# Nanobody mutations against an AraC family transcriptional regulator

The target is an AraC family transcriptional regulator from Bacillota, possibly a single domain of it.

Target sequence: MSFYHILEYIDSHSSEPLEVQELARLCHMSYSHFAKLFRENYGRSCKEYIKYIRLNKAQDLLVNSDLDIDYIAQETGFYDSSHFIRQYKSWRGITPKQERKFIVS

Starting nanobody, numbered sequentially along the chain: QVQLVEYGGGSVQAGGYLRLSCVASGSVSSIYETGWYRQAPGKERELVASIFSSGRTRYADSVKGRFTISRDNAKNTVYLQMNSLKPEDTAVYYCAAFVKDPFGDQYWGQGTQVTVSS

All structures and outcomes described here were predicted by a model, and none was measured in an experiment.

## Positions in CDR3 and CDR1

The first variant carried K100N in the binder's CDR3. The starting nanobody could not be placed reliably on the target, so K100 had no known partners. The mutation was predicted to stabilize the complex, and the variant became the parent sequence, the design against which the next mutation was compared. N100 made no lasting contact with the target, which left the gain unexplained.

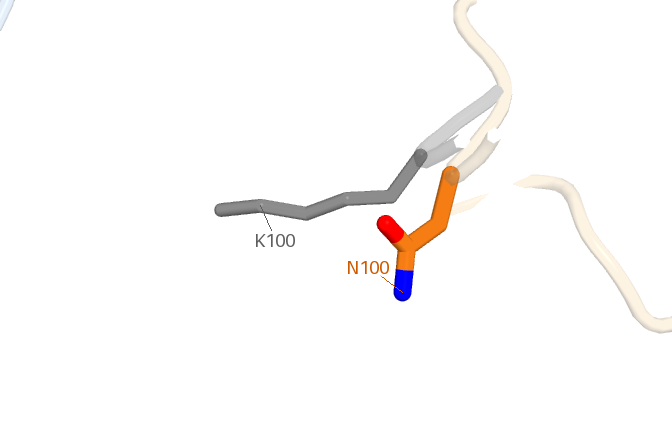
K100N, with the old binder laid onto the new pose and no target residue near enough to draw; close-ups show the old side chain in gray, the new one in orange and target residues in blue. Only one of the repeated predictions is pictured each time, with dashes for its possible hydrogen bonds; the text goes by what most predictions agree on, which may be fewer bonds.

E33D shortened a CDR1 side chain that formed a salt bridge with target R92. Predicted binding was far weaker, and the mutation was dropped. The variant had no dependable position on the target. Aspartate keeps the charge of glutamate but is one methylene shorter, so reach and geometry probably mattered as well as charge.

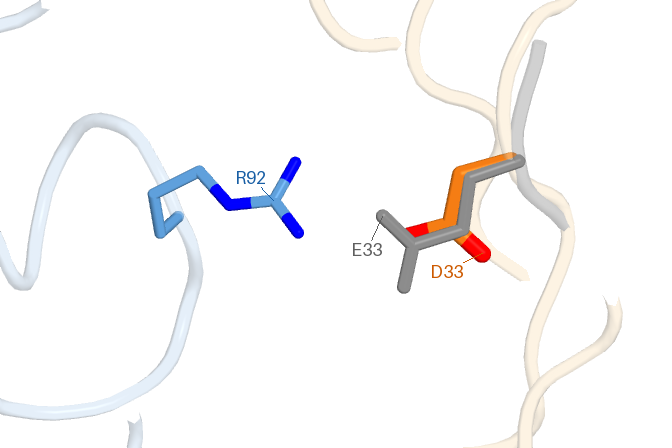
E33D beside target R92, with the variant laid onto the earlier design's pose.

Binder F98, in CDR3, rested against the same target arginine, R92. Its replacement in F98L was computed to be unfavorable, and the parent sequence stayed as it was. The model no longer settled on a binding arrangement. A flat aromatic ring can lie along an arginine side chain in a way that branched leucine cannot, which may account for the loss.

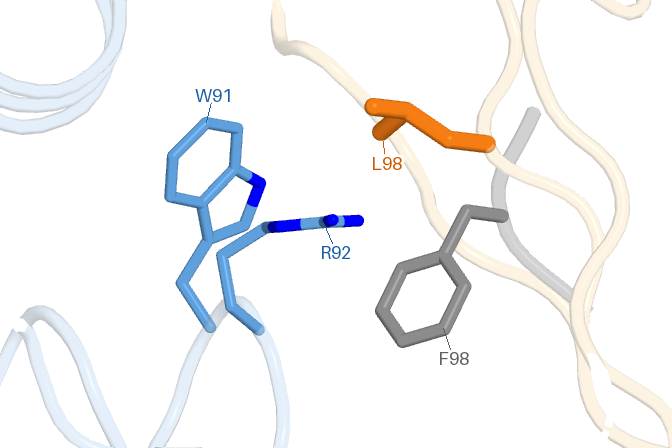
F98L with target W91 and R92.

F98W put a larger ring in place of the phenylalanine lying against target R92. Predicted binding was essentially unchanged, so F98 was retained. W98 still lay against R92 and added a hydrogen bond to the backbone of target W91. Elsewhere, binder Y32 lost its hydrogen bond to R92 and binder T57 its backbone hydrogen bond to target S105, so gains and losses may have cancelled.

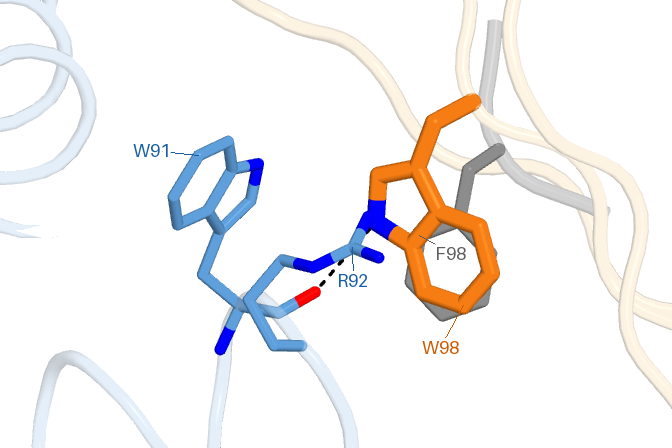
F98W with target W91 and R92.

## Along the CDR3 loop

D101I replaced a binder aspartate that only grazed target Y52. The mutation was predicted to impair binding severely and was discarded. No reliable complex emerged, and so slight a contact does not explain so large an effect. Aspartate often supports turns, whereas β-branched isoleucine restricts the backbone, so the shape of the loop may have suffered.

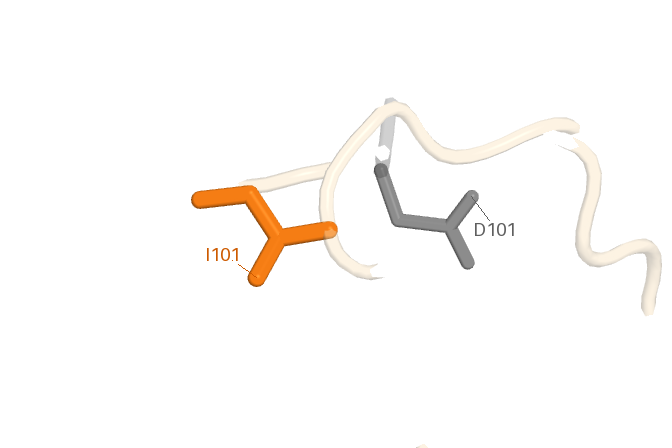
D101I, with no target residue close enough to be drawn.

Binder F103 nestled against target Y42, R44, E48 and Y49, and F103G removed its side chain altogether. This was predicted to destabilize the complex greatly, and F103 stayed. The variant could not be positioned with any certainty. The ring probably served as an anchor among the tyrosines and the hydrocarbon stems of the charged residues; glycine would leave that space empty and loosen the loop.

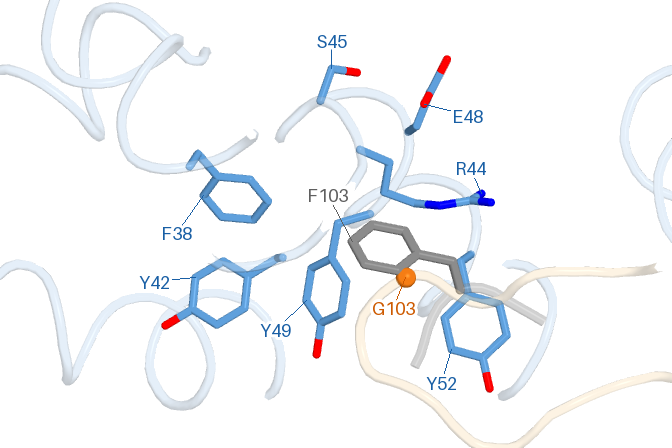
F103G with target F38, Y42, R44, S45, E48, Y49 and Y52.

G104F added a ring at the next binder position, where glycine made only a backbone hydrogen bond to target W91. Predicted binding was stronger, and the variant became the parent sequence. F104 preserved that bond while settling against target Y52, I53, N56 and W91. It likely covered a largely hydrophobic surface that glycine had left unused.

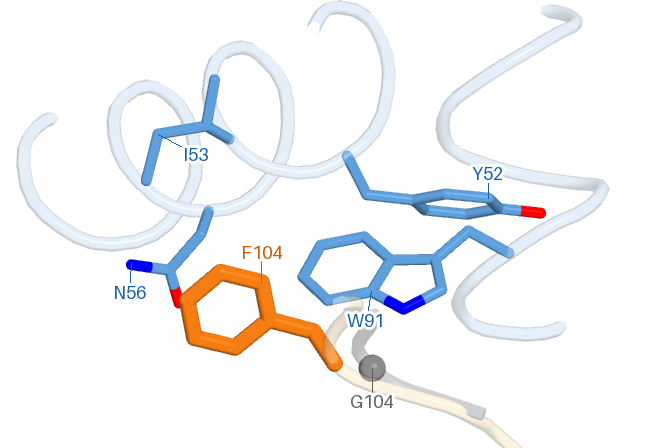
G104F with target Y52, I53, N56 and W91.

V99L changed a binder residue that had no persistent contact with the target. The mutation was computed to be favorable and was carried forward. L99 had no steady partner on the target either, so any benefit was presumably indirect, perhaps through the way CDR3 folded.

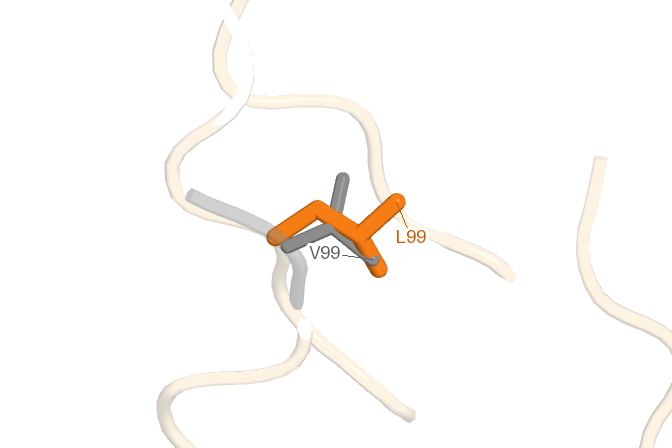
V99L, with no target residue within drawing distance.

E33T/F103W/F104M altered the binder glutamate paired with target R92, the ring against target Y42, R44, E48 and Y49, and the ring against target Y52, I53, N56 and W91. Together these mutations were predicted to impair binding drastically, and none was kept. The model found no trustworthy placement. Loss of the acid, crowding by tryptophan and exchange of a ring for flexible methionine could each have contributed, but this variant could not separate them.

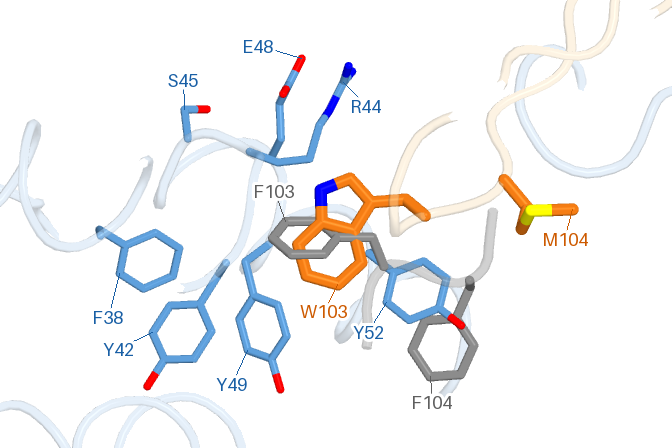
F103W and F104M with target residues including Y42, R44, E48, Y49 and Y52.

Binder Q106 lay against target W91 and hydrogen-bonded to the backbone of target S90. With Q106T, predicted binding remained about the same, and the parent sequence kept its glutamine. T106 bonded to the backbone of W91 instead, apparently trading one polar contact for another of similar value.

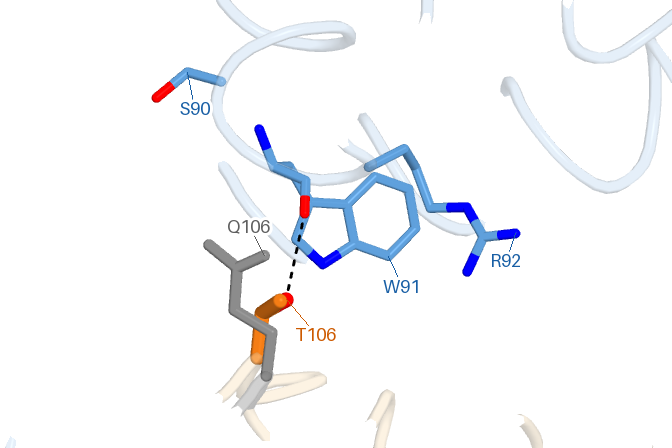
Q106T with target S90, W91 and R92.

P102L replaced a binder proline that just brushed target Y49. The mutation was predicted to improve binding, and it joined the parent sequence. L102 fitted against target L7, Y42 and Y49. Leucine extends farther from the backbone than proline and probably buried more of this nonpolar patch, although freeing the backbone may also have helped.

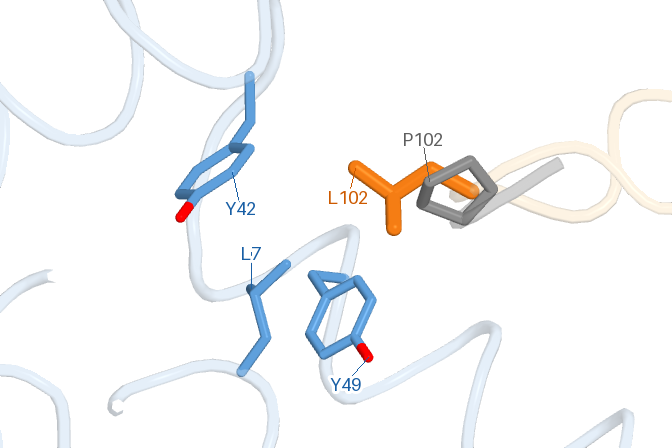
P102L with target L7, Y42 and Y49.

N100K restored the original lysine at a binder position where asparagine still had no stable target contact. It was computed to be roughly neutral, and N100 remained. K100 now formed a hydrogen bond to target N56, with no evident benefit. The earlier advantage of asparagine therefore seemed to depend on the surrounding loop, which had since changed.

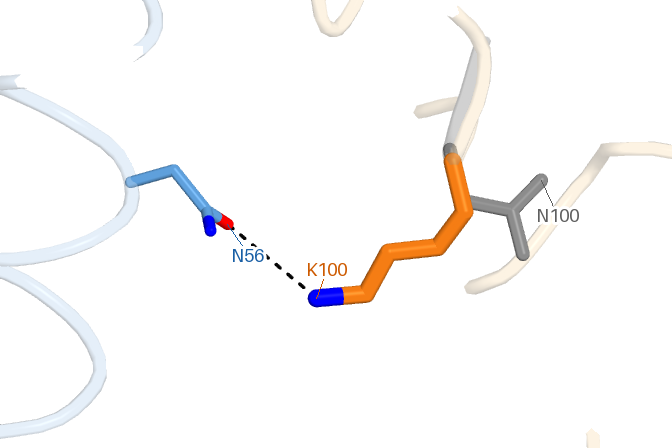
N100K with target N56.

## CDR2 and the neighboring loops

F52R placed a positive charge in the binder's CDR2, where phenylalanine had leaned on target V104. Predicted binding hardly changed, and the mutation was not adopted. R52 sat near the like charge of target R92. That this was tolerated suggested that the V104 contact contributed little and that the flexible arginine suffered little repulsion.

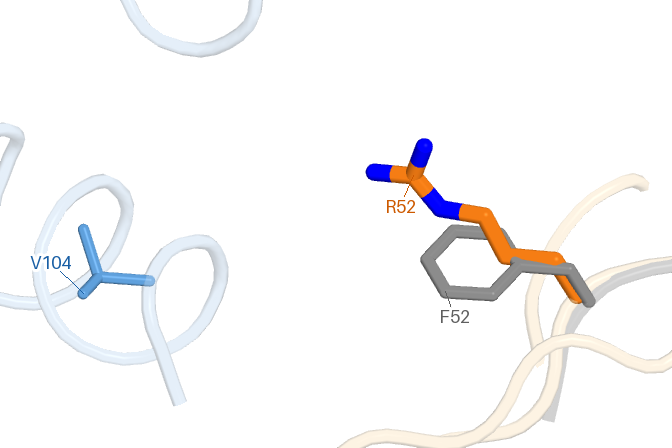
F52R with target V104.

E33Y exchanged the binder's salt-bridge partner for target R92 for an aromatic residue. The mutation was predicted to destabilize the complex and was set aside. Y33 made only glancing contact with R92. Binder Y37 lost its hydrogen bond to the R92 backbone, and binder R58 lost both its salt bridge to target E99 and its proximity to R92. New contacts from binder R45, S50 and R58 to target Q98, F102 and I103, respectively, apparently did not make up for the missing polar interactions.

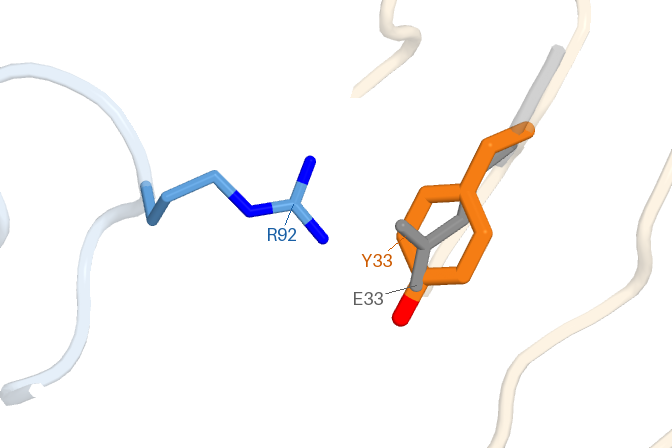
E33Y with target R92.

F52R/F104P/Q106S changed binder residues that rested on target V104, on the target surface of Y52, I53, N56 and W91, and on W91, respectively. The combination was computed to be highly unfavorable, leaving the parent sequence unchanged. R52 again approached target R92, while S106 touched W91 and bonded to its backbone. P104 touched only Y52 and lacked the backbone hydrogen bond to W91, and binder Y37 lost contact with target I94. Since F52R alone had been neutral, the proline was a plausible cause, but its effect was not isolated.

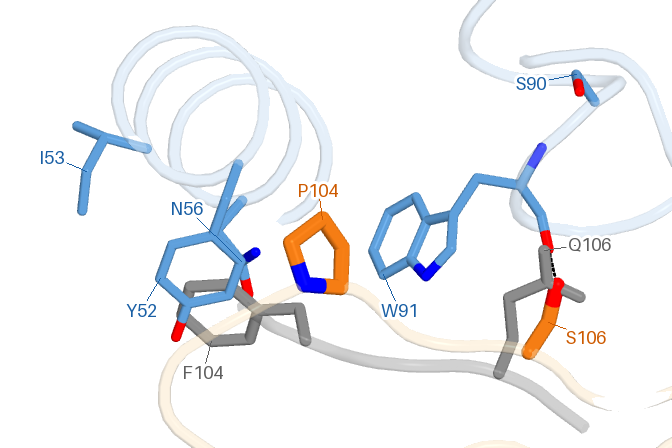
F104P and Q106S with target Y52, I53, N56, S90 and W91.

F98Y added a hydroxyl to the binder ring that lay against target R92. Predicted binding was weaker, so phenylalanine was kept. Y98 held the contact and even gained a hydrogen bond to the R92 backbone, so the contacts did not explain the decline. Burying a hydroxyl may have cost more than the bond returned; in any case, an aromatic ring alone was not sufficient here.

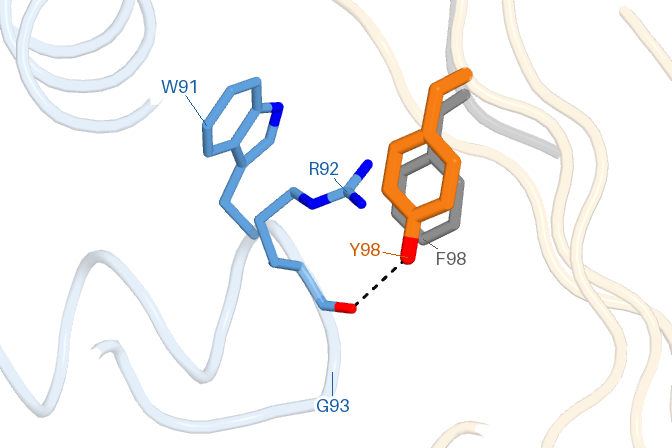
F98Y with target W91, R92 and G93.

E33L put a nonpolar side chain in place of the binder glutamate bridging to target R92. It was predicted to impair binding and was not carried forward. L33 only skimmed target Q59 and R92. Taken with the aspartate and tyrosine variants, this suggested that the site needed both the charge and the length of glutamate.

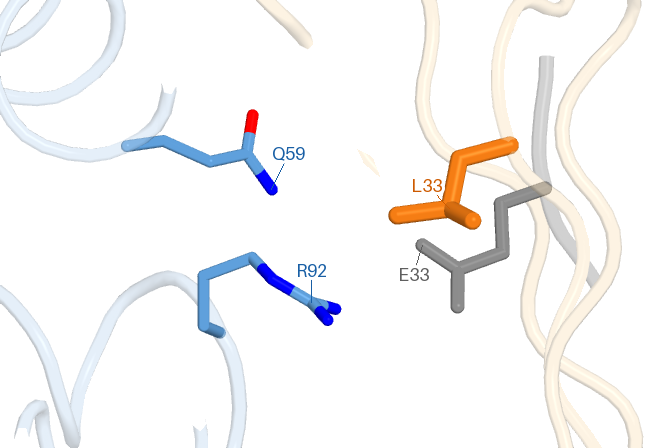
E33L with target Q59 and R92.

In F52R/R58K/Q106T, the outer mutations replaced binder residues touching target V104 and W91, respectively. Binder R58 had formed a salt bridge with target E99 and lain against target F102 and V104, close to the like charge of R92. The set was predicted to stabilize the complex, and all three mutations entered the parent sequence.

R52 had no steady target contact, and T106 rested on W91. K58 lay against target F102 and I103 and hydrogen-bonded to the I103 backbone, no longer near R92 or paired with E99. Binder S50 gained contact with F102, binder R45 a backbone hydrogen bond to target Q98, and binder K64 a bond to the backbone of target S105. Relief of charge repulsion may have helped. F52R and Q106T had each been neutral alone, which hinted at R58K, but it was never tested singly and the mutations may have cooperated.

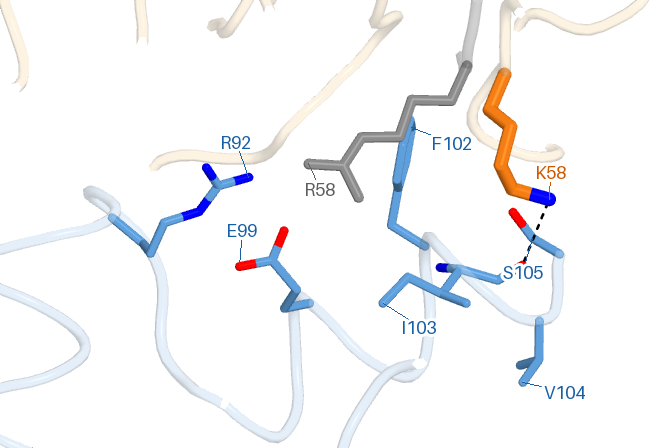
R58K with target R92, E99, F102, I103, V104 and S105.

Y32E/Y59P/D105G spanned all three binder loops. Y32 lightly touched target Q59 and R92, Y59 made a backbone hydrogen bond to target S105, and D105 formed a salt bridge with target R44. Predicted binding was much as before, and the parent sequence was retained. E32 and G105 had no lasting target contacts, and P59 merely brushed target F102. Binder K58 gained a hydrogen bond to the S105 backbone as binder K64 lost one. The surrendered contacts may have been peripheral, although opposing effects could have cancelled.

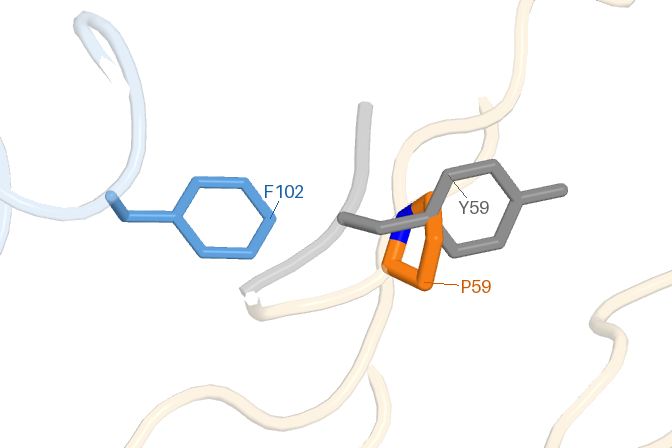
Y59P with target F102.

## The whole interface

The best design overall carried F52R/R58K/V99L/K100N/P102L/G104F/Q106T. Its predicted binding was far stronger than that of the starting nanobody, and the model placed it on the target with confidence.

Its sequence: QVQLVEYGGGSVQAGGYLRLSCVASGSVSSIYETGWYRQAPGKERELVASIRSSGRTKYADSVKGRFTISRDNAKNTVYLQMNSLKPEDTAVYYCAAFLNDLFFDTYWGQGTQVTVSS

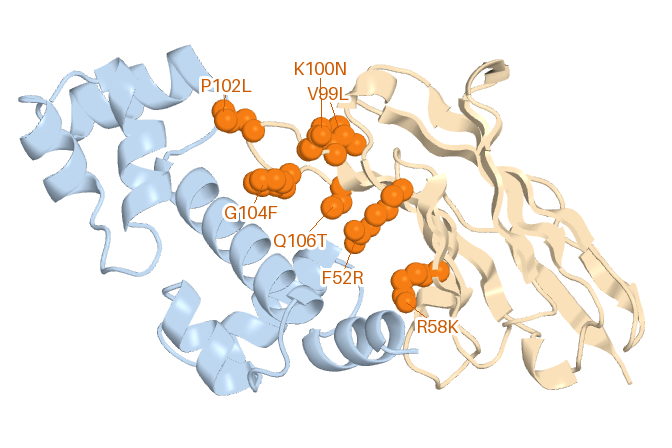
The final complex, with the target in pale blue, the binder in pale orange and side chains that differ from the start as orange spheres.

## What this target wants from a binder

The predictions favored a run of hydrophobic side chains in CDR3: leucine at binder position 102 against target L7, Y42 and Y49, phenylalanine at 103 against target Y42, R44, E48, Y49 and Y52, and phenylalanine at 104 against target Y52, N56 and W91. Position 104 also supplied a backbone hydrogen bond to W91. Behind these contacts, binder D101 and L99 were preferred to isoleucine and valine, respectively, possibly for reasons of loop shape.

At target R92, the predictions favored glutamate at binder position 33 for a salt bridge and phenylalanine at 98, where tryptophan was also tolerated. The target's C-terminal stretch was met by binder K58 on F102 and I103, favored as part of a combination. Binder framework residues, including Y37, L47 and W108, covered target G93 and I94, but were never varied. Binder positions 52, 100 and 106 appeared more permissive.

The changes to avoid, according to the predictions, were shortening or neutralizing binder E33, leucine or tyrosine at 98, isoleucine at 101 and removal of the ring at 103. Both combinations that replaced binder F104 were also computed to be highly unfavorable. An extra hydrogen bond did not by itself bring stronger predicted binding, and the most readily explained gains came from covering the target's hydrophobic surface while keeping the salt bridge to R92.